Reading a nanobody interface through its mutants

The target is a YqaJ domain-containing protein from Trichonephila clavata.

Target sequence: MEYGESHEGEALKSLENALGLKIRPCGLFIHPKLQYLAATPDGLVDDGIVEVKCPASCQDITPNQAISLKKFLFWKIDRFGQIHANTNHDYFYQVQGQLQVTEKEYCFFVMWTKKGCEMEKIFRDNDF

Starting nanobody binder, numbered sequentially rather than by an antibody scheme: EVQLLESGGGLVQPGGSLRLSCAASGRFFSVFDIGWFRQAPGKGREFVATIRSHGGRTYYGDSVKGRFTISRDNSKNTAYLQMNSLRAEDTAVYYCAADPLSSRRYYRPESYQYWGQGTQVTVSS

Backbone model:
Amino acid sequence: MEYGESHEGEALKSLENALGLKIRPCGLFIHPKLQYLAATPDGLVDDGIVEVKCPASCQDITPNQAISLKKFLFWKIDRFGQIHANTNHDYFYQVQGQLQVTEKEYCFFVMWTKKGCEMEKIFRDNDF
Amino acid sequence: EVQLLESGGGLVQPGGSLRLSCAASGRFFSVFDIGWFRQAPGKGREFVATIRSHGGRTYYGDSVKGRFTISRDNSKNTAYLQMNSLRAEDTAVYYCAADPLSSRRYYRPESYQYWGQGTQVTVSS
């Protein structure tokens, strides 16, 4: 908990620099119809949210190394070297839930370590 | 930070073809929508085409539909504009642009964060 939370600001700043954009802080979102459902994304951009994972167990390796060592099972690398979300992983359900609550169109899902960061832009799946 | 570099421009006869490339440096090319705009002398920037980061969806300006095809290859950090059946009115400097935010107004230059230097396309008999 504390490791990941203490590095979220660092991760968000890295993302702002890499993409040349501003990530706004956000408060609590309440689902427009199911008001017992709420979300607090790590940041907001235009039509999107930002979610950052800073796993302490991976802090000294790159995200690509973590994927290869099967220490970050959310992502898989295809034969062309591109990362893709495992849609059966709990993080995918969490991302889709947050997109439904916030009514945003996509999530910048970021894995940050002291050795690097990696990102996928995950779009809301209306059939999910 | 992303830098964009266009190539493939040149002089071509009416009815001919050119293929423009937009090579990106920097990280995370796959999250950018890529657009092409053009500017003829004395005119503003006109929307030509865009390709979305998600699903590869494409959009075209009315003056180029059916003649131009935008594509991308994320493994090469490159987008392409295939221009067929070229006309004199296609003469312009062509600019590549990148938008990480998937802006709904993809046809507006203001939606794009990064811009290349441009490549000249001249269509003359």

All structures here are computed, so every effect on binding is a prediction, not a measurement.

Q: Binder P100, in CDR3, rests against target L21 and hydrogen-bonds through its backbone to target K121, while R104 forms salt bridges with target D47 and E105. What does P100D+R104K do?

A: It is predicted to be strongly deleterious, and no reliable binding pose emerges. Placing a charge beside a leucine may be costly, though the two replacements cannot be separated here.

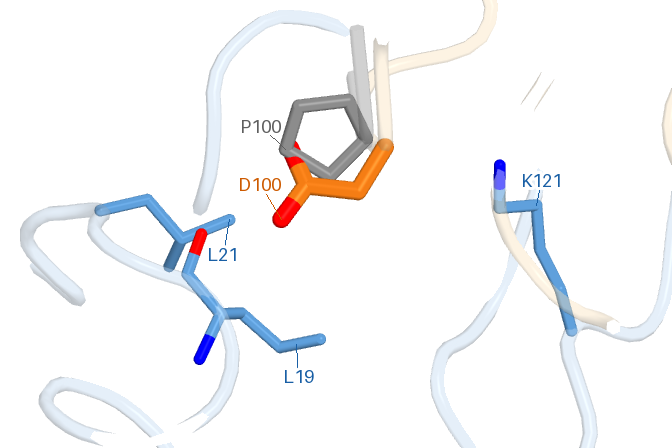
P100D near target L19, L21 and K121, with the old side chain gray, the new one orange and target residues blue. Here and below, any dashes link polar atoms that lie close in one sampled model; some don't hold up in repeat predictions, and the text doesn't count them.

Q: In CDR1, V31 sits against target F108, M119 and K121, with a backbone hydrogen bond to the last. S53, in CDR2, grazes target K121 and F123. How does V31W+S53Y fare?

A: The mutant ranks far lower, and its position on the target is uncertain. Two large rings may be more than this surface can accommodate.

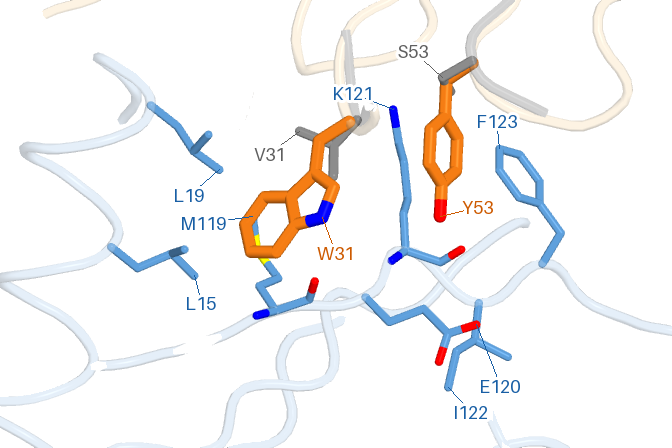
V31W+S53Y laid onto the earlier design's pose, near target L19, M119, K121 and F123.

Q: Binder R105 has no lasting contact with the target. Y114, also in CDR3, lies on target L19 and hydrogen-bonds to the backbone of L19 and G20. What about R105E+Y114T?

A: The modelled interface improves, and this becomes the best design so far, carrying both replacements forward. Neither new residue holds a steady contact, so the contacts leave the gain unexplained, but the tyrosine appears dispensable.

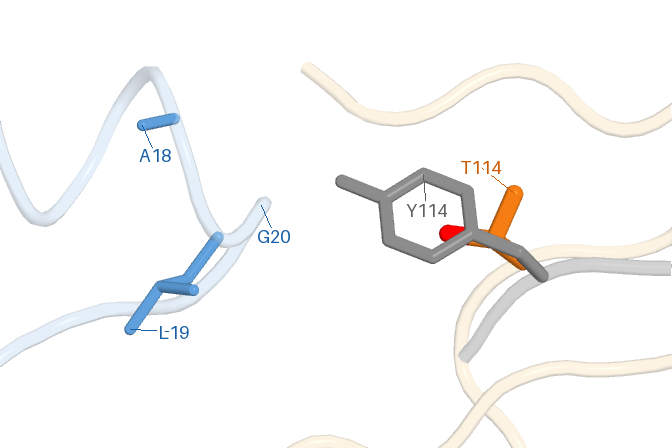
Y114T beside target A18, L19 and G20.

Q: In CDR1, R27 forms a salt bridge with target E118 and a hydrogen bond to the C117 backbone. F28 spreads across target A18, L19, C117, E118 and M119. What follows from R27W+F28P?

A: It ranks lower than the best design so far. W27 covers target A18, C117 and M119, but P28 only brushes E118 and M119, and binder S102 leaves target Y106. The tryptophan's packing probably cannot repay the lost polar bonds and phenyl ring.

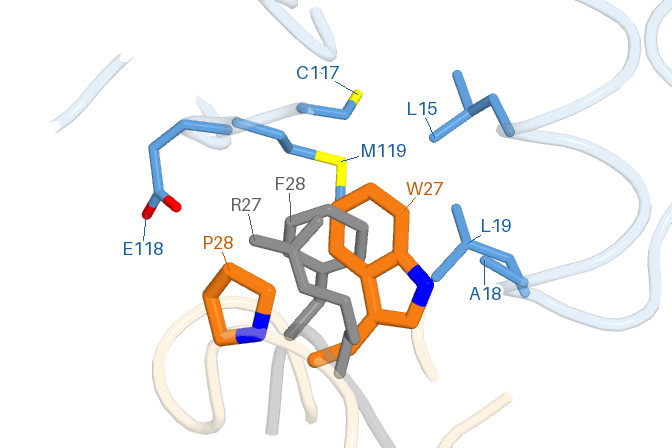
R27W+F28P with target A18, L19, C117, E118 and M119.

Q: S53 lightly touches target K121. S102, in CDR3, hydrogen-bonds to that lysine and nestles against target Y106 and F123. How does S53W+S102L compare?

A: The modelled interface deteriorates sharply. W53 gains contact with target Y106, K121, I122 and F123, but L102 has no stable partner, and binder L101 loses its backbone hydrogen bond to target Y106. Added nonpolar surface seems a poor trade for these bonds.

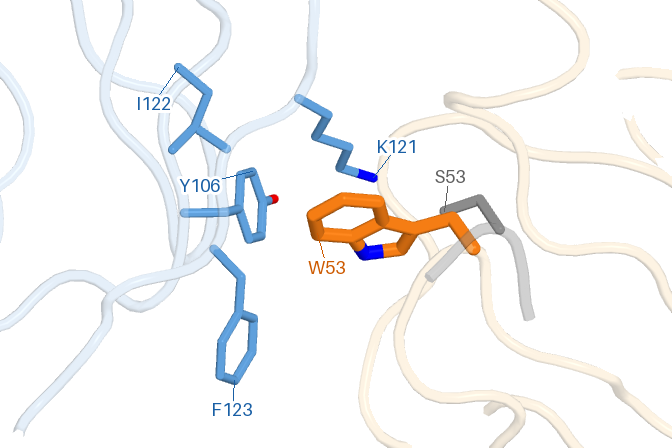
S53W with target Y106, K121, I122 and F123.

Q: P100 still meets target L21 and K121, and R104 now pairs with target D47 alone. What happens with P100I+R104K?

A: The pair is predicted to be deleterious. I100 keeps the backbone bond and adds target L19 and F108, but K104 forms no salt bridge. Binder L101 trades target L21 for D46, V31 loses F108, and F32 loses L19, suggesting that isoleucine displaces its neighbors. Still, a pose survives, so aspartate at 100 was probably the larger problem in P100D+R104K.

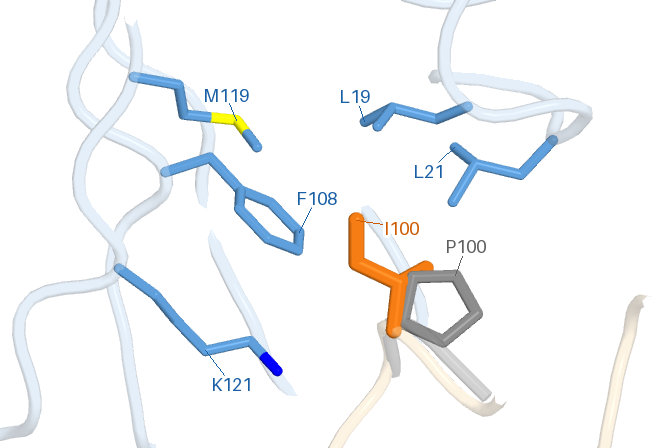
P100I among target L19, L21, F108, M119 and K121.

Q: Take R27, bonded to target C117 and E118, and F28, lying between target L19 and M119. What is the effect of R27I+F28L?

A: This mutant ranks much lower. I27 merely grazes target C117, and L28 retains only E118 and M119. Further away, binder R104 loses target D47, while L101 gains D46. Isoleucine cannot make arginine's bonds, and leucine seems too small to span the patch.

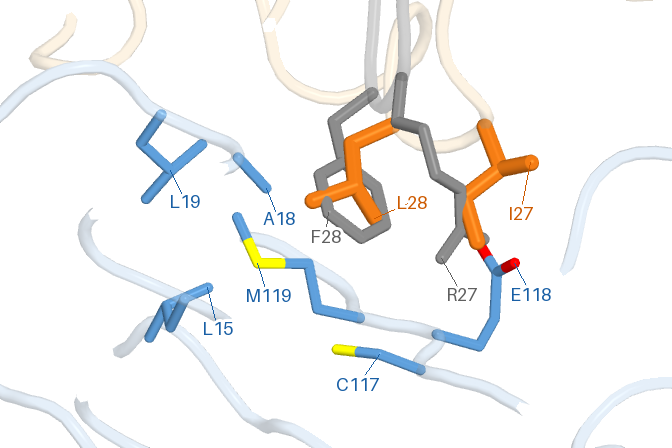
R27I+F28L near target A18, L19, C117, E118 and M119.

Q: In CDR3, L101 contacts target L21 and V45 and bonds through its backbone to Y106. S102 touches target Y106 and F123 and bonds to K121. Where does L101N+S102W land?

A: It lands far below the best design so far. N101 preserves the backbone bond but loses the hydrophobic contacts, while W102 keeps both aromatic partners but loses the bond to target K121. The site seems to favor a nonpolar residue followed by a small polar one.

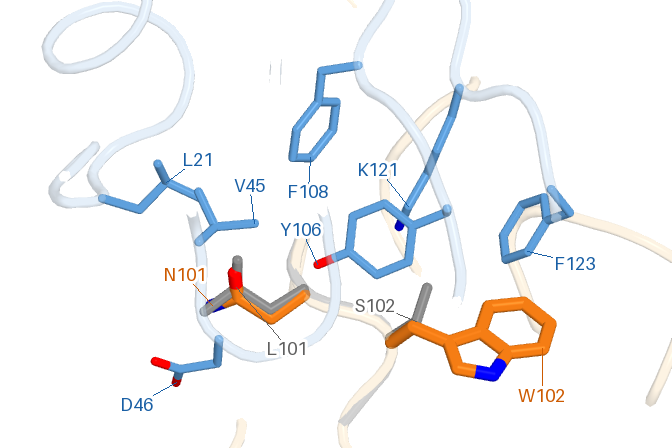
L101N+S102W with target L21, V45, Y106, K121 and F123.

Q: With R27 paired to target E118 and C117, and F28 covering the adjoining hydrophobic patch, how does R27K+F28L do?

A: A large loss is predicted. K27 keeps the salt bridge but not the bond to target C117, and L28 touches only M119. Binder V31 also loses target F108, while L101 gains D46. Positive charge at 27 is apparently not enough when the ring at 28 is gone.

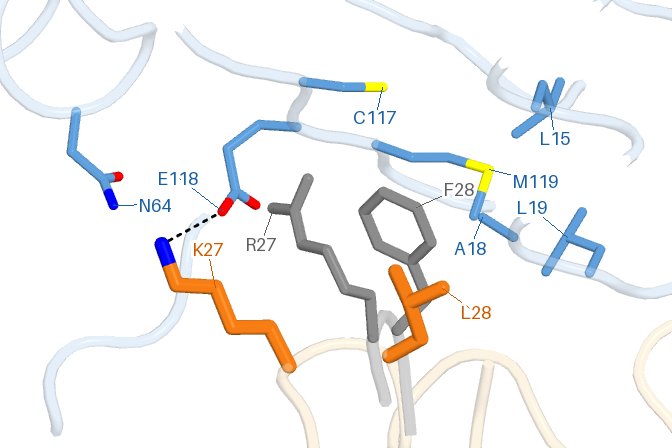
R27K+F28L near target A18, L19, C117, E118 and M119.

Q: V31 fits against target F108, M119 and K121, and S102 against target Y106, F123 and K121. Each gains one carbon in V31I+S102T. What is the result?

A: The modelled interface deteriorates. I31 adds target L19 to its contacts, and T102 keeps the hydrogen bond and F123 but loses Y106. Even a little extra bulk may disturb a close fit.

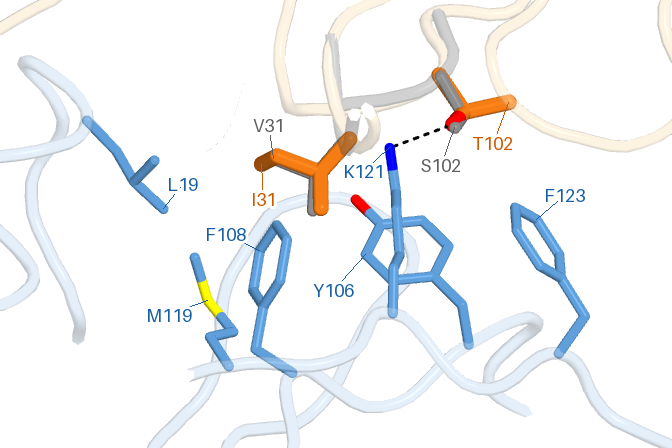
V31I+S102T with target L19, Y106, F108, M119, K121 and F123.

Q: P100 and L101 together cover target L21 and V45 and make backbone bonds to K121 and Y106. What does P100D+L101E bring?

A: It is predicted to be highly deleterious, with no dependable pose. Two carboxylates are probably ill suited to a hydrophobic patch bordered by the target's acidic D46 and D47.

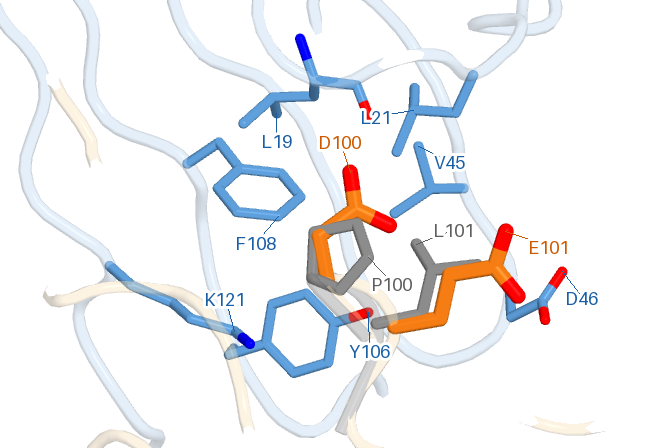
P100D+L101E laid onto the earlier design's pose, near target L21, V45, D46, Y106 and K121.

Q: F32, in CDR1, leans on target L19, and H54, in CDR2, on target F123. How does F32M+H54D rank?

A: It ranks higher, so both replacements stay in the new best design so far. M32 only skims target L19, and D54 remains against F123. Binder D33 gains a salt bridge with target K121, and R52 reaches F123, although binder E1 loses a backbone bond to target N17 and F28 loses C117. The benefit may be indirect, arising as the neighbors settle into new contacts.

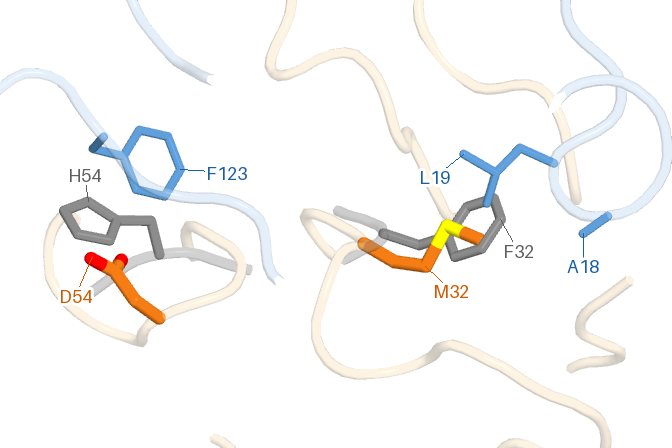
F32M+H54D with target A18, L19 and F123.

Q: R52, in CDR2, now lies against target F123, while S53 grazes target K121 and F123. What comes of R52L+S53L?

A: The prediction is deleterious. L53 settles on both target residues and F28 regains target C117, but L52 makes no steady contact and the salt bridge from binder D33 disappears. R52 may help hold that bridge in place.

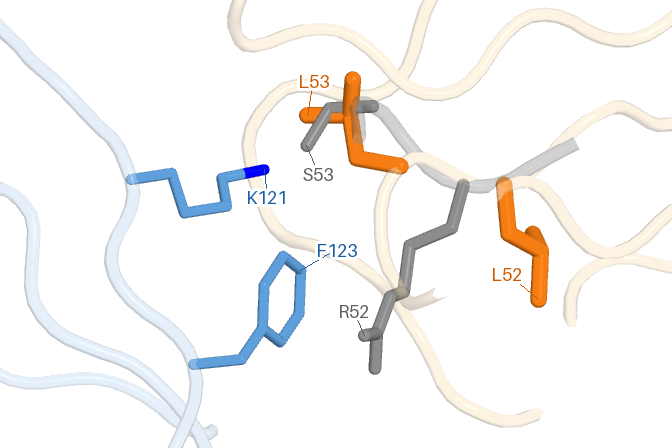
R52L+S53L beside target K121 and F123.

Q: V31 contacts target F108, M119 and K121, and R104 again pairs with both target D47 and E105. What about V31I+R104D?

A: The mutant ranks lower. I31 keeps its contacts and adds target E120, whereas D104 puts a negative charge near target D47. Exchanging attraction for repulsion is a likely cause, though V31I may contribute.

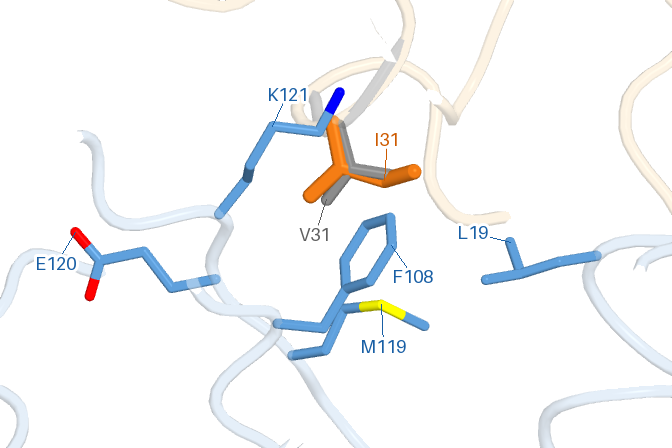
V31I with target F108, M119, E120 and K121.

Q: R52 touches target F123. L101 touches target L21, V45 and D46 and bonds to Y106. How does R52K+L101I turn out?

A: The modelled interface deteriorates greatly. K52 loses target F123, and I101 keeps only D46 and the backbone bond. Binder S53 gains a hydrogen bond to target K121, but D33 again loses its salt bridge, consistent with a supporting role for arginine at 52.

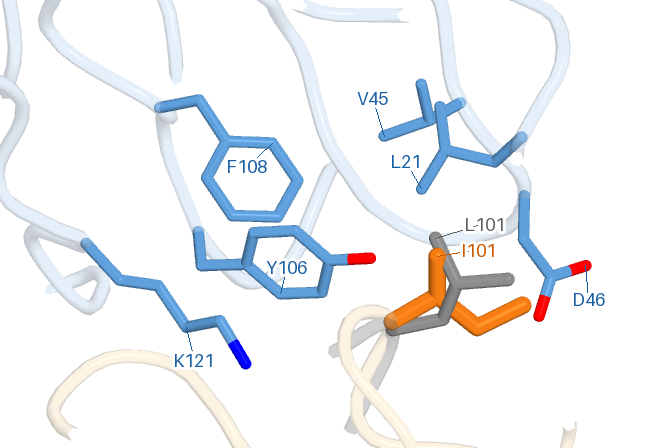
L101I among target L21, V45, D46 and Y106.

Q: D54 rests on target F123, and D99, in CDR3, just reaches target K121. What happens when D54E+D99E lengthens both?

A: It ranks far lower. E54 stays on target F123, but E99 has no steady contact and binder R52 loses F123. S53 gains a bond to target K121, and P100 gains target L19. The longer side chains may unsettle the loops, but these modest shifts hardly explain so large a drop.

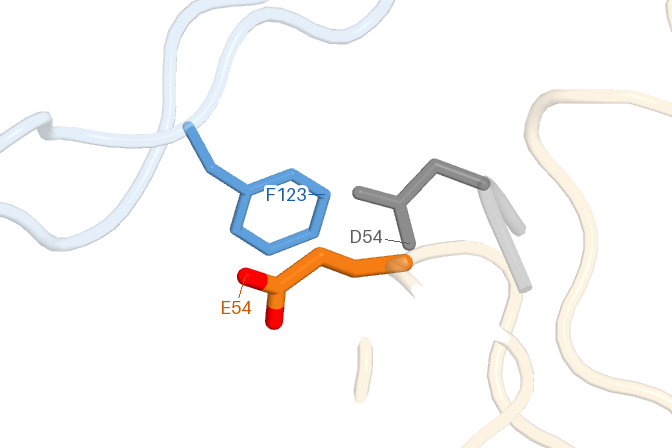
D54E beside target F123.

Q: D99 brushes target K121, while L101 meets target L21, V45, D46 and Y106. What does D99S+L101I do?

A: It is predicted to be about neutral and is not carried forward. S99 still brushes target K121, and I101 keeps L21 and D46 but loses V45 and the backbone bond. Binder P100 gains target L19 and F108, while F28 loses L19. Isoleucine can thus be tolerated, which suggests that R52K drove much of the loss in R52K+L101I.

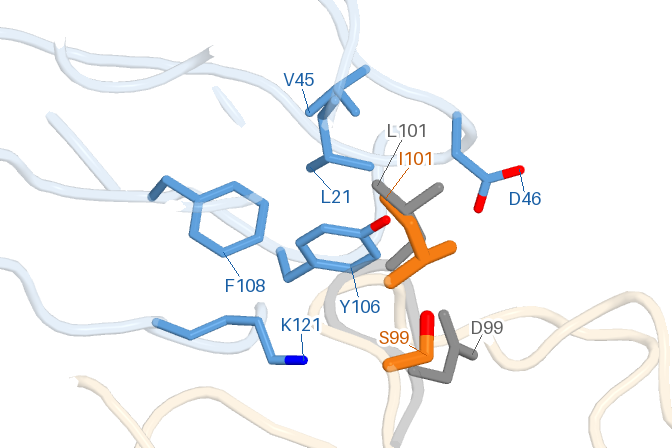
D99S+L101I near target L21, V45, D46, Y106 and K121.

Q: D33, in CDR1, forms a salt bridge with target K121. S102 hydrogen-bonds to the same lysine and touches target Y106. How does D33Y+S102L fare?

A: The predicted effect is strongly deleterious. Y33 only glances off target K121. L102 contacts target E105 and Y106 and takes over binder L101's backbone bond to Y106. P100 gains target L19 and L101 gains F108, but stripping two polar partners from the lysine probably outweighs this.

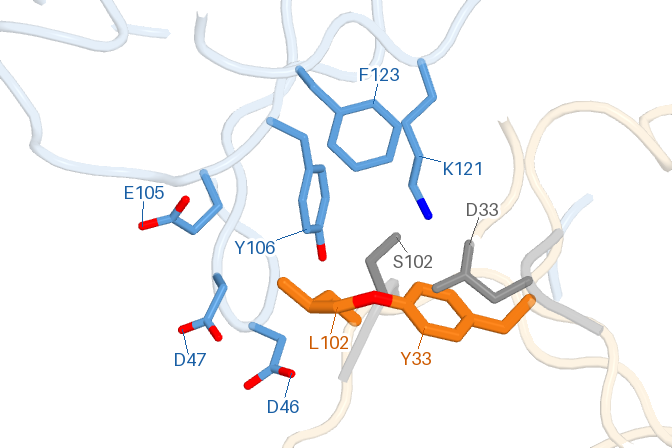
D33Y+S102L with target E105, Y106, K121 and F123.

The best design overall carries F32M+H54D+R105E+Y114T and ranks far higher than the start, with a confidently modelled interface that also places framework S75 against target F80.

Final sequence: EVQLLESGGGLVQPGGSLRLSCAASGRFFSVMDIGWFRQAPGKGREFVATIRSDGGRTYYGDSVKGRFTISRDNSKNTAYLQMNSLRAEDTAVYYCAADPLSSREYYRPESYQTWGQGTQVTVSS

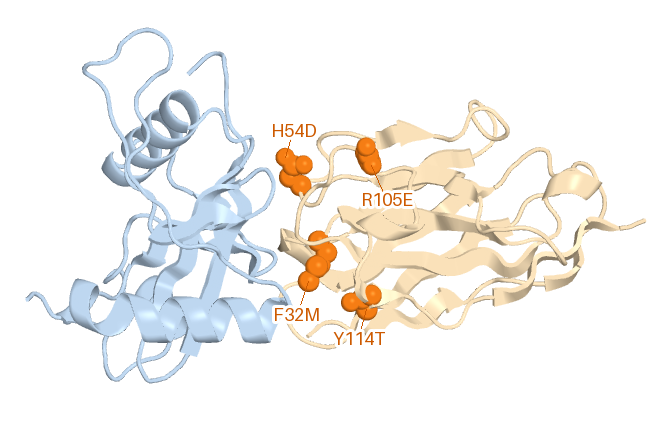
The final complex, with the target pale blue, the binder pale orange and side chains that differ from the start as orange spheres.

What does this target want? Since replacements came in pairs, the preferences at single positions are inferences. The predictions favor surrounding target K121 with polar partners: an acid at binder 33, a small hydroxyl at 102, and the backbones of 31 and 100. They favor arginine at 27 for target C117 and E118, at 104 for target D47 and E105, and at 52 beside target F123, where the short D54 also sits.

The hydrophobic surface appears to need well-fitted side chains: phenylalanine at 28 for target A18, L19 and M119, valine at 31 for F108 and M119, and proline at 100 with leucine, or possibly isoleucine, at 101 for the patch around L21. The predictions disfavor acids at 100, 101 and 104, extra bulk at 31, 53 and 102, and lysine as a stand-in for the interface arginines.